The site on bacterial (4S)-4-hydroxy-5-phosphonooxypentane-2,3-dione isomerase poses a mixed chemical problem. Its largely helical surface carries small apolar side chains, mostly alanine and valine, alongside arginines, acidic residues and a histidine. A binder must cover the apolar surface while leaving the polar groups with water or a suitable partner. The binder here is a nanobody of 119 residues, numbered sequentially along the chain. All structures and binding outcomes are computed predictions, not measurements.

Target sequence: MIAKWIKVRIKPEQRQRFLDAIGVDALGSERDEPGCARFNVLQDVEDENIYYFYEVYADEDAVAAHRAAPHYAVWRAVSDTLDGPVERIECRSVFPADPAYWISG

Starting nanobody sequence: EVQLVESGGGLVQPGRSLTLSCAASGFTFSRSSAGWYRQAPGKQRELVAAIADELTFYADSVKGRFTISRDNAKNSIYLQMNSLRPEDTALYYCARTAVTRDRVAKTYWGQGTQVTVSS

The predicted pose of the binder on its target:
Amino acid sequence: MIAKWIKVRIKPEQRQRFLDAIGVDALGSERDEPGCARFNVLQDVEDENIYYFYEVYADEDAVAAHRAAPHYAVWRAVSDTLDGPVERIECRSVFPADPAYWISG
Amino acid sequence: EVQLVESGGGLVQPGRSLTLSCAASGFTFSRSSAGWYRQAPGKQRELVAAIADELTFYADSVKGRFTISRDNAKNSIYLQMNSLRPEDTALYYCARTAVTRDRVAKTYWGQGTQVTVSS
Repeated sequence: MIAKWIKVRIKPEQRQRFLDAIGVDALGSERDEPGCARFNVLQDVEDENIYYFYEVYADEDAVAAHRAAPHYAVWRAVSDTLDGPVERIECRSVFPADPAYWISG
Repeated sequence: EVQLVESGGGLVQPGRSLTLSCAASGFTFSRSSAGWYRQAPGKQRELVAAIADELTFYADSVKGRFTISRDNAKNSIYLQMNSLRPEDTALYYCARTAVTRDRVAKTYWGQGTQVTVSS
């Protein structure tokens, strides 16, 4: 399992455009990508302009399939809603260790 | 085996409408993720509209003028283009995601259909 933590800061006046786009990406990932085990979009409780994505993929081929999909392209099309760089942390799953946990969600 | 075929492009005057269609064969695309893209000469390909189940997205340049839709019975997606402008001139492509029999998500592309809006 490949886990990714993404942190972004948005321009407040662009919030709805950002939410519309990441909503399409997240929904398409969960519905159309068997290799995408998680796609959670979280808002920071202390700074409403900060969002976190928690994404989990089965393997590198699953990540490649995600990046080829039309719903991912939606997210890429709104990079101008961001106020600063996208911060990315790549992880491996340690717990839960059972692959069946991730598939059933 | 899997083919996507775009149609409905052509030469039109500014302010007119066109409907593009993307018909699939060799696979039944009942899954939700699909998109329309365009590429003008000398420019990079850009996303125009996308649909994922009940959610839609539009590029700012076409919002309010273009509408994406899906007809699962005809195994097709559509792009209704109203109030066309010369800057909409481009080769338009569809892309659709399918889950293969190996349970892998794969994105398929059409060959494109030309839209020319003459001034």

In the starting model, CDR1 residue S33 hydrogen bonds to target D32 and H71. In CDR2, D53 forms a salt bridge with target R31, while L55 and F57 cover apolar helix faces. CDR3 reaches target E33, P34 and A68. From the framework, Y37 and L47 meet target A73, and D60 pairs with target R17.

T107M, in CDR3, is predicted to weaken binding greatly relative to the starting design. The threonine rests against target A68 and hydrogen bonds to its backbone. Methionine is longer and has no hydroxyl, which may explain why the mutant cannot be placed reliably on the target.

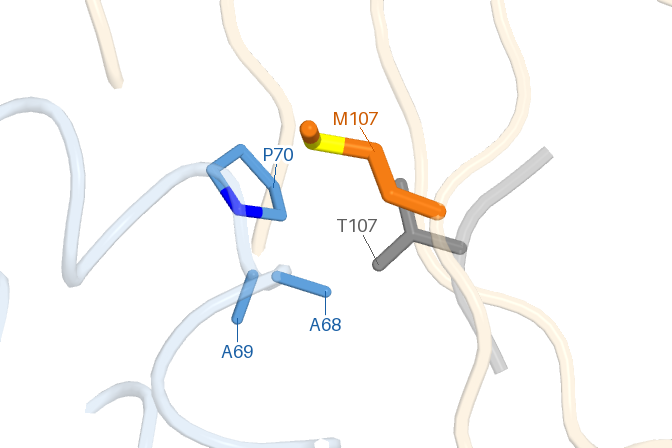
T107M near target A68, A69 and P70, with the old side chain in gray, the new one in orange and target residues in blue. Throughout, dashed lines are the polar contacts of just the one model drawn; a bond that most other predictions lack is treated as absent in the text.

S33R/A95V is expected to reduce affinity sharply. Arginine replaces the small serine bonded to target H71, and valine enlarges a CDR3 residue that only grazes target P70. The bound arrangement becomes uncertain, and the two effects cannot be separated.

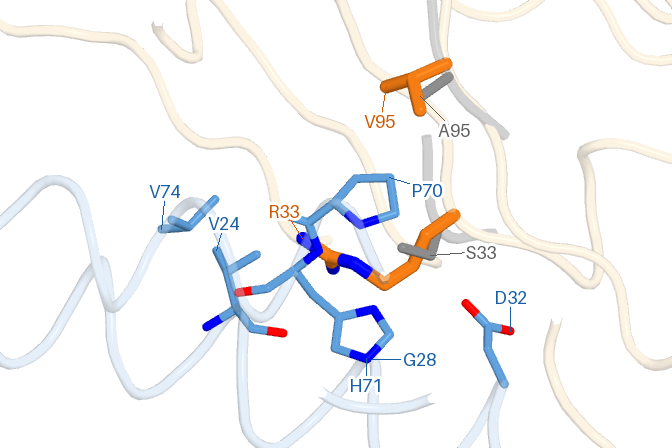
S33R/A95V overlaid on the earlier pose, with target D32, P70 and H71.

Predicted affinity is also much lower for S33L/F57Y. Leucine cannot make the serine's side-chain hydrogen bond, and tyrosine adds a hydroxyl to a ring lying against apolar target A21, V74 and V78. Either could be costly, but no dependable complex is available to distinguish them.

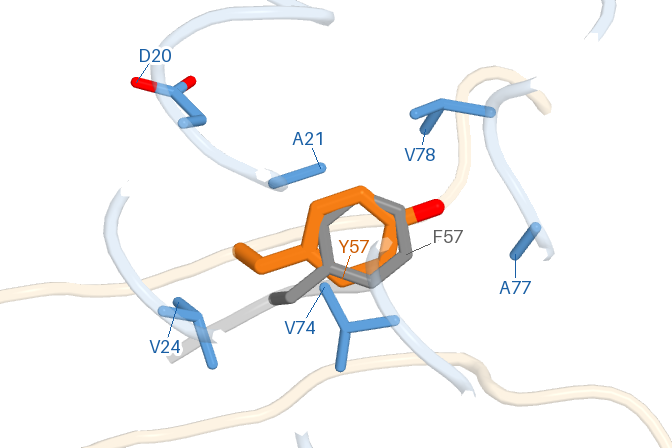
F57Y with target A21, V74 and V78.

R31Y/T107W is predicted to weaken binding. The CDR1 tyrosine leans on target D32, which the arginine hardly reached. The tryptophan spreads over target A68, A69 and P70 but gives up the backbone hydrogen bond. Contacts shift elsewhere too: CDR2 gains target D20 and V24, while binder L47 and A105 lose target A73 and E33, respectively. The added packing apparently fails to offset the losses.

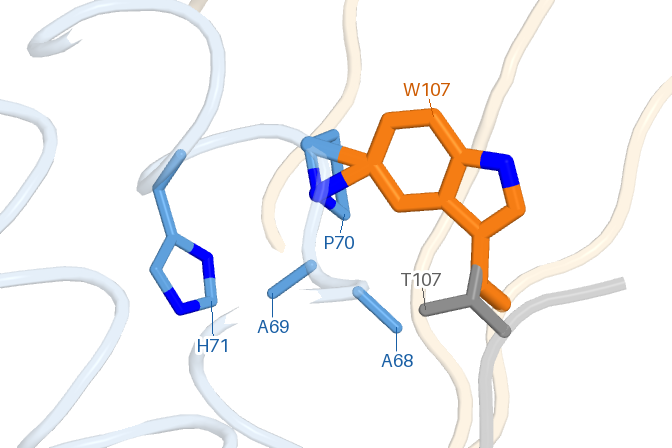
T107W with target A68, A69, P70 and H71.

T97L, in CDR3, is expected to enhance affinity. Threonine only brushes target D32, A69 and P70, whereas leucine settles against D32, perhaps because of its longer reach. Binder T107 also shifts its packing from target A68 to P70. This mutant becomes the best design so far.

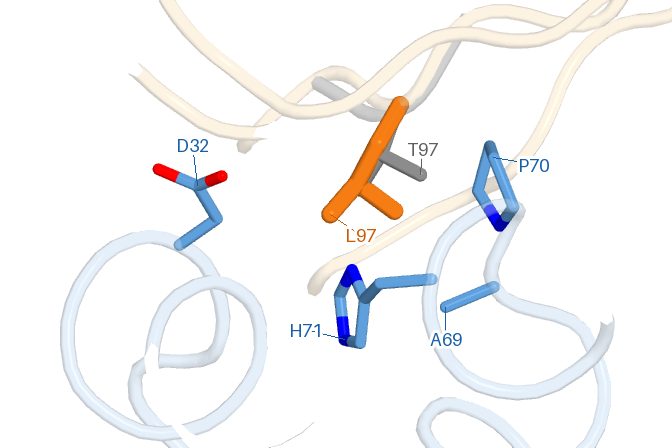
T97L with target D32, A69 and P70.

With A52V added in CDR2, predicted affinity is higher. Alanine makes only marginal contact with target V24, L27 and G28, while valine sits against V24 and L27. Its two extra methyl groups plausibly fill an apolar gap. Binder F57 also gains target A77, although binder D60 comes near the like charge of target D80. The replacement is carried forward with T97L.

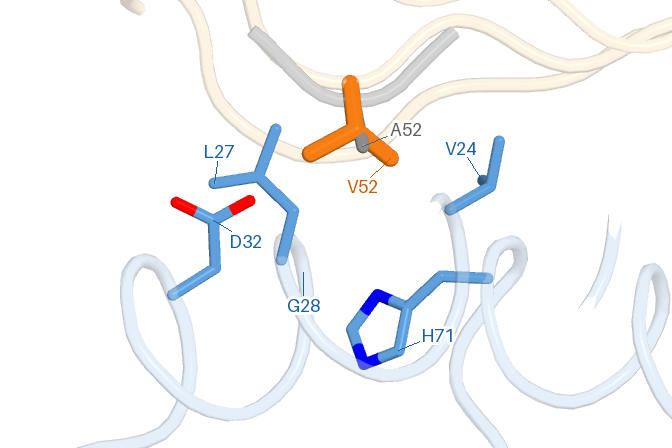
A52V with target V24, L27 and G28.

L55F/T107R is predicted to be very harmful compared with the best design so far. A rigid ring replaces the leucine fitted against target V24 and L27, and a long cation replaces the threonine bonded to target A68. No reliable binding mode emerges, so neither replacement can be singled out.

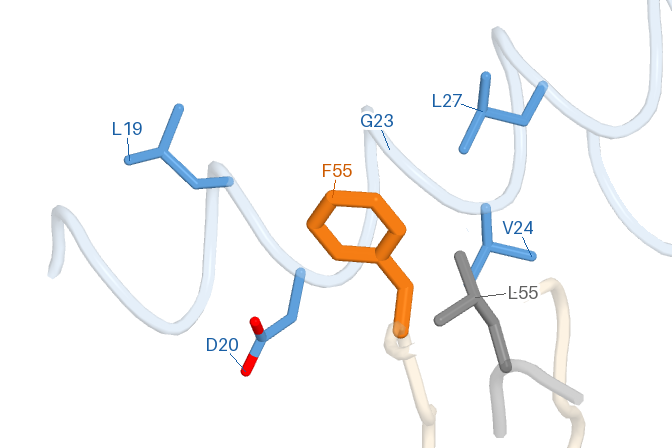
L55F with target G23, V24 and L27.

R31Y alone leaves predicted affinity about the same and is not kept. The binder's arginine skims target R31, and the tyrosine merely skims target D32. Binder F57 and D60 lose packing with target A21 and R17, respectively, at no evident cost. This suggests that T107W was the liability in R31Y/T107W, although the background has since changed.

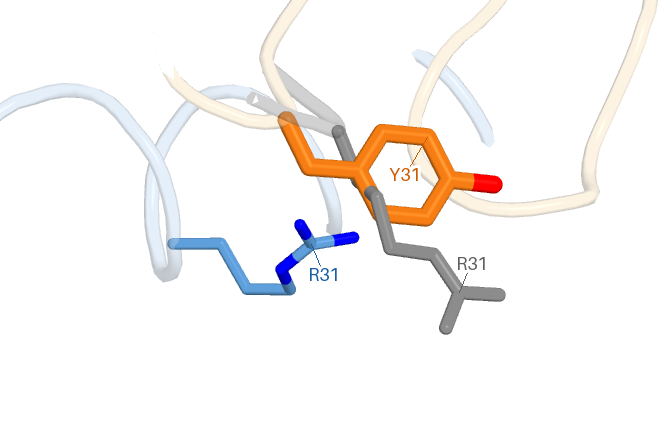
Binder R31Y with target R31.

A50V/D53Q, both in CDR2, is predicted to be harmless but no improvement. Valine firms up faint contacts with target P70 and V74, and binder Y37 gains a hydrogen bond to the P70 backbone. Glutamine lies against target L27 and R31 but forfeits the aspartate's salt bridge. Gains and losses may cancel, and the pair is not adopted.

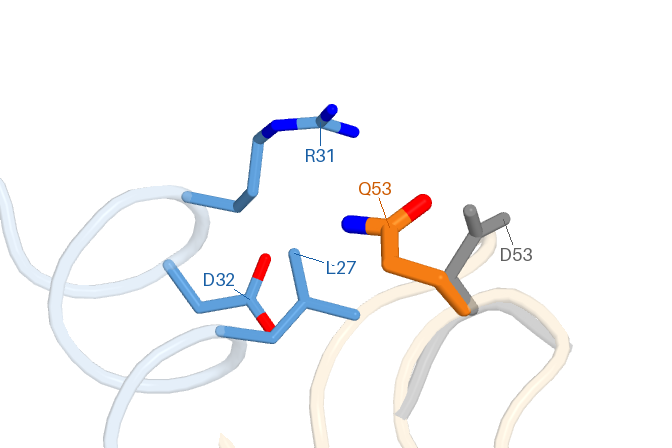
D53Q with target L27, R31 and D32.

S32G, in CDR1, is expected to have little effect on affinity. Removing the side chain loosens contact with target D32, but binder R31 forms a salt bridge to that aspartate, possibly compensating. The best design so far retains its serine.

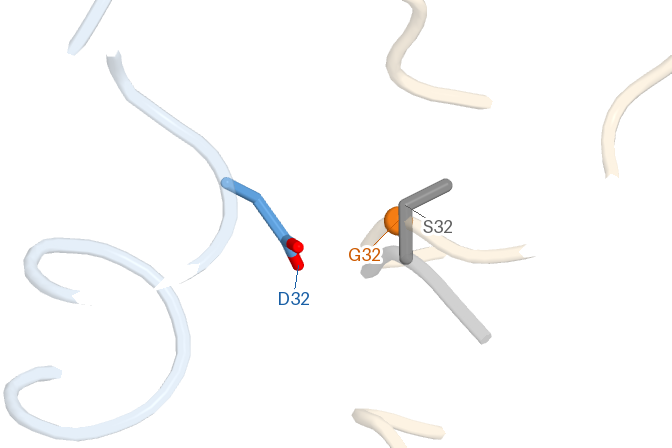
S32G with target D32.

S33W is predicted to weaken binding severely. In the best design so far, the serine hydrogen bonds to both the side chain and the backbone of target H71, while its own backbone bonds to target D32. An indole is unlikely to fit this close polar arrangement, and the mutant has no well-defined position on the target.

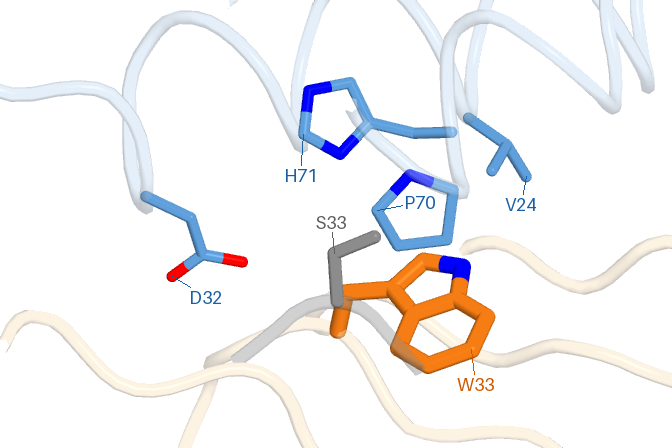
S33W with target D32, P70 and H71.

For R103F, in CDR3, predicted affinity is far lower. The arginine has only a glancing contact with target P34, so the contacts do not explain why the mutant lacks a credible complex. An effect on loop conformation is one possibility.

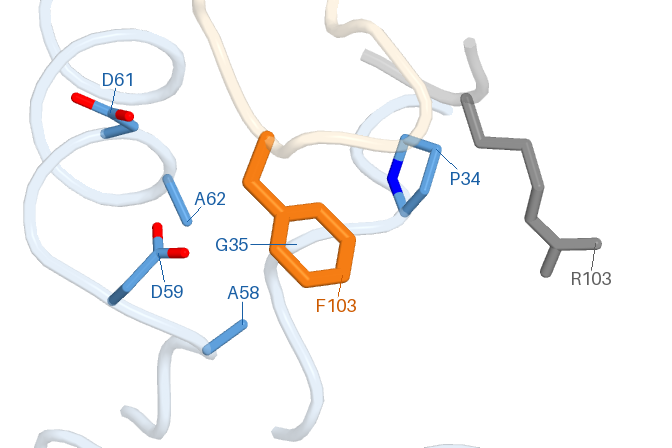
R103F overlaid on the earlier pose, with target P34, D59 and D61.

S33M is expected to reduce affinity greatly, and its placement on the target is uncertain. Methionine is more flexible than tryptophan, but it likewise lacks the hydroxyl that engages target H71. Flexibility seems to be no substitute for that polar contact.

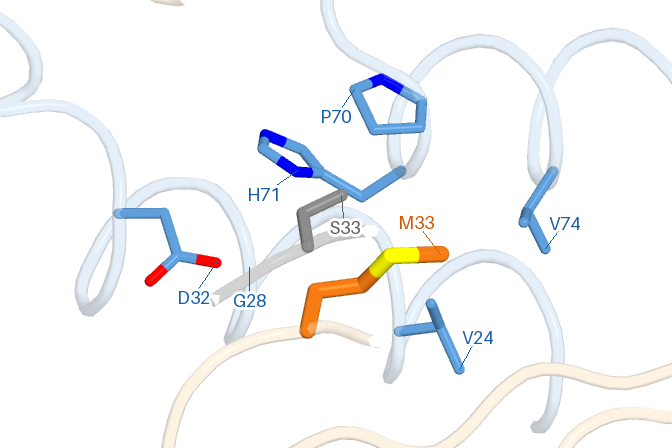
S33M with target G28, D32 and H71.

A50T/A105I is predicted to be strongly harmful. Threonine brings a polar group close to target P70 and V74, and isoleucine enlarges a CDR3 alanine already touching target E33. The earlier tolerance of valine at binder position 50 hints at crowding by the isoleucine, but there is no trustworthy structure or single mutant to confirm it.

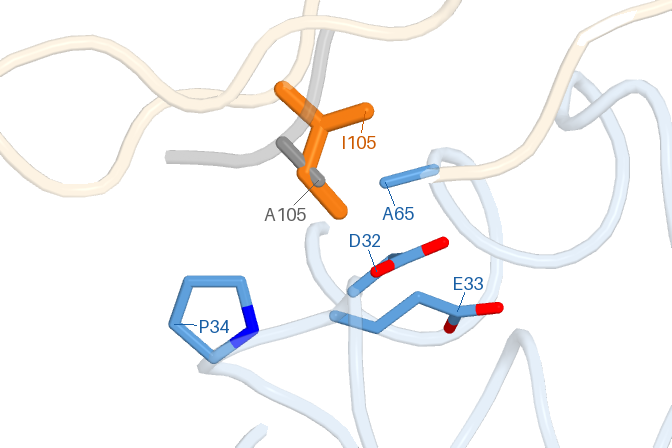
A105I with target E33, P34 and A65.

S30D/A34S, in CDR1, is predicted to strengthen binding. Binder position 30 has no persistent target contact as either serine or aspartate, and position 34 only grazes target P70 before and after. The contacts therefore do not account for the gain, and neither replacement can be credited alone. Both join A52V and T97L in the best design so far.

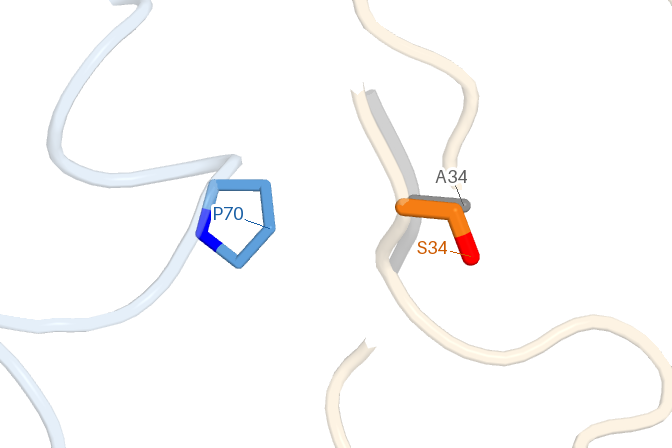
A34S with target P70.

Predicted affinity is much lower with T107F. The ring covers target A68, A69 and P70 but cannot hydrogen bond to the A68 backbone. Binder S33 also loses its bond to the target H71 backbone, and binder F57 loses target A21. Bulk here may displace the nanobody enough to disturb other parts of the interface.

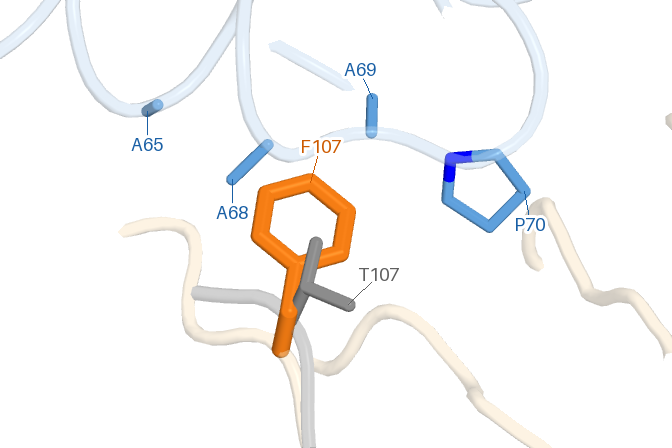
T107F with target A68, A69 and P70.

The reversion L97T leaves predicted affinity essentially unchanged. Packing against target D32 gives way to the original light contacts with D32, A69 and P70. The leucine's earlier benefit may thus depend on background, mattering less once the other replacements are present. Leucine stays in the design.

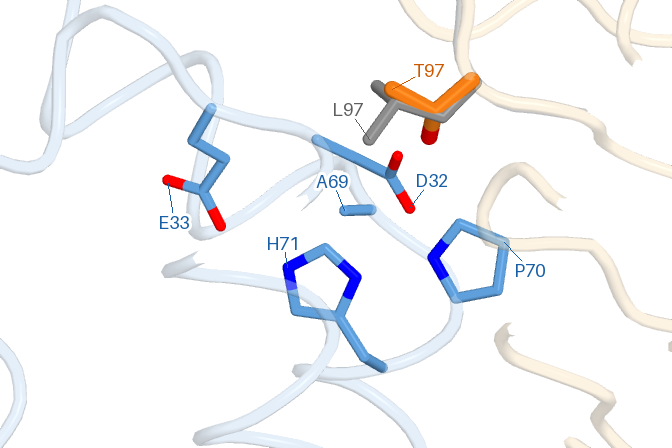
L97T with target D32, A69 and P70.

V52A/T107F is expected to reduce affinity steeply. It removes the valine's apolar reach toward target V24 and L27 along with the threonine's bond to target A68, and no convincing complex results. Because T107F alone is already very damaging in the predictions, this mutant says little about binder position 52.

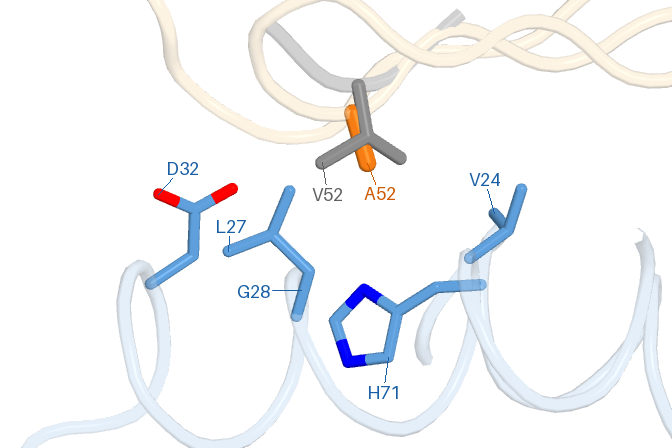
V52A with target V24, L27 and G28.

S33A is predicted to weaken binding greatly. Alanine preserves the backbone bond to target D32 and still touches target H71, but both hydrogen bonds to the histidine disappear. Since alanine adds no bulk, loss of the hydroxyl is the simplest explanation that fits every replacement tried at this position.

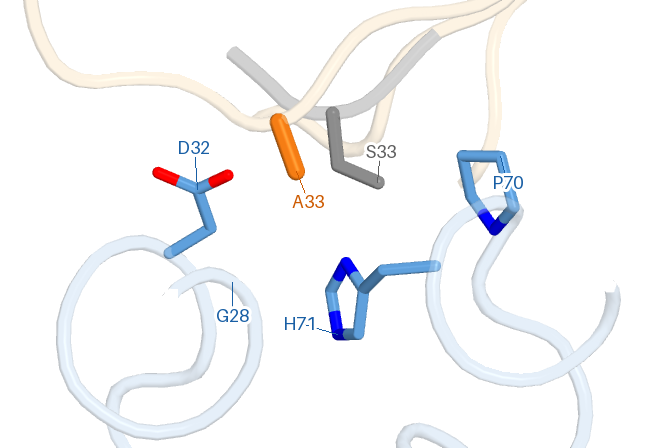
S33A with target D32, P70 and H71.

The best design overall is S30D/A34S/A52V/T97L. Its predicted affinity is far higher than that of the starting nanobody, and its interface is modelled with confidence.

Final nanobody sequence: EVQLVESGGGLVQPGRSLTLSCAASGFTFDRSSSGWYRQAPGKQRELVAAIVDELTFYADSVKGRFTISRDNAKNSIYLQMNSLRPEDTALYYCARLAVTRDRVAKTYWGQGTQVTVSS

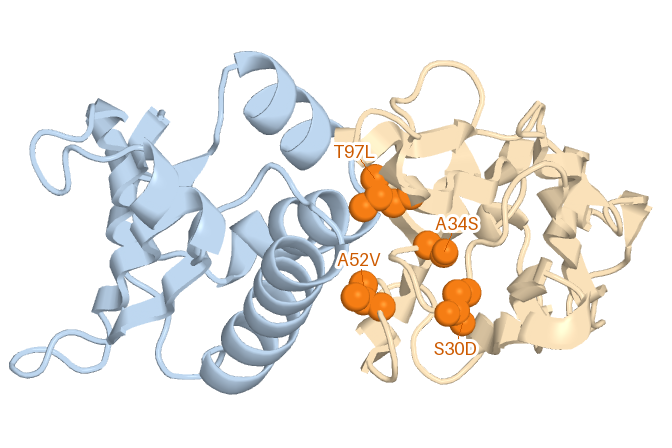
The final complex, with the target in pale blue, the binder in pale orange and side chains that differ from the start as orange spheres.

Against this target, the predictions favor two small hydroxyl-bearing anchors on the binder: S33, bonded to target H71, and T107, bonded to the backbone of target A68. Around them they favor apolar packing, with binder V52 and L55 against target V24 and L27, and binder F57 across target A21, V74, A77 and V78. Leucine at binder position 97 is helpful or neutral depending on background, and D30 with S34 is favored as a pair for reasons the contacts do not reveal.

Binder positions 31 and 32 tolerate the single replacements tried, and the salt bridge from binder D53 appears dispensable, at least alongside A50V. The predictions favor retaining binder R103 and, less certainly, A105. Above all, they argue against removing the hydroxyl at binder position 33 or trading T107 for a large side chain, even one that covers more of the target.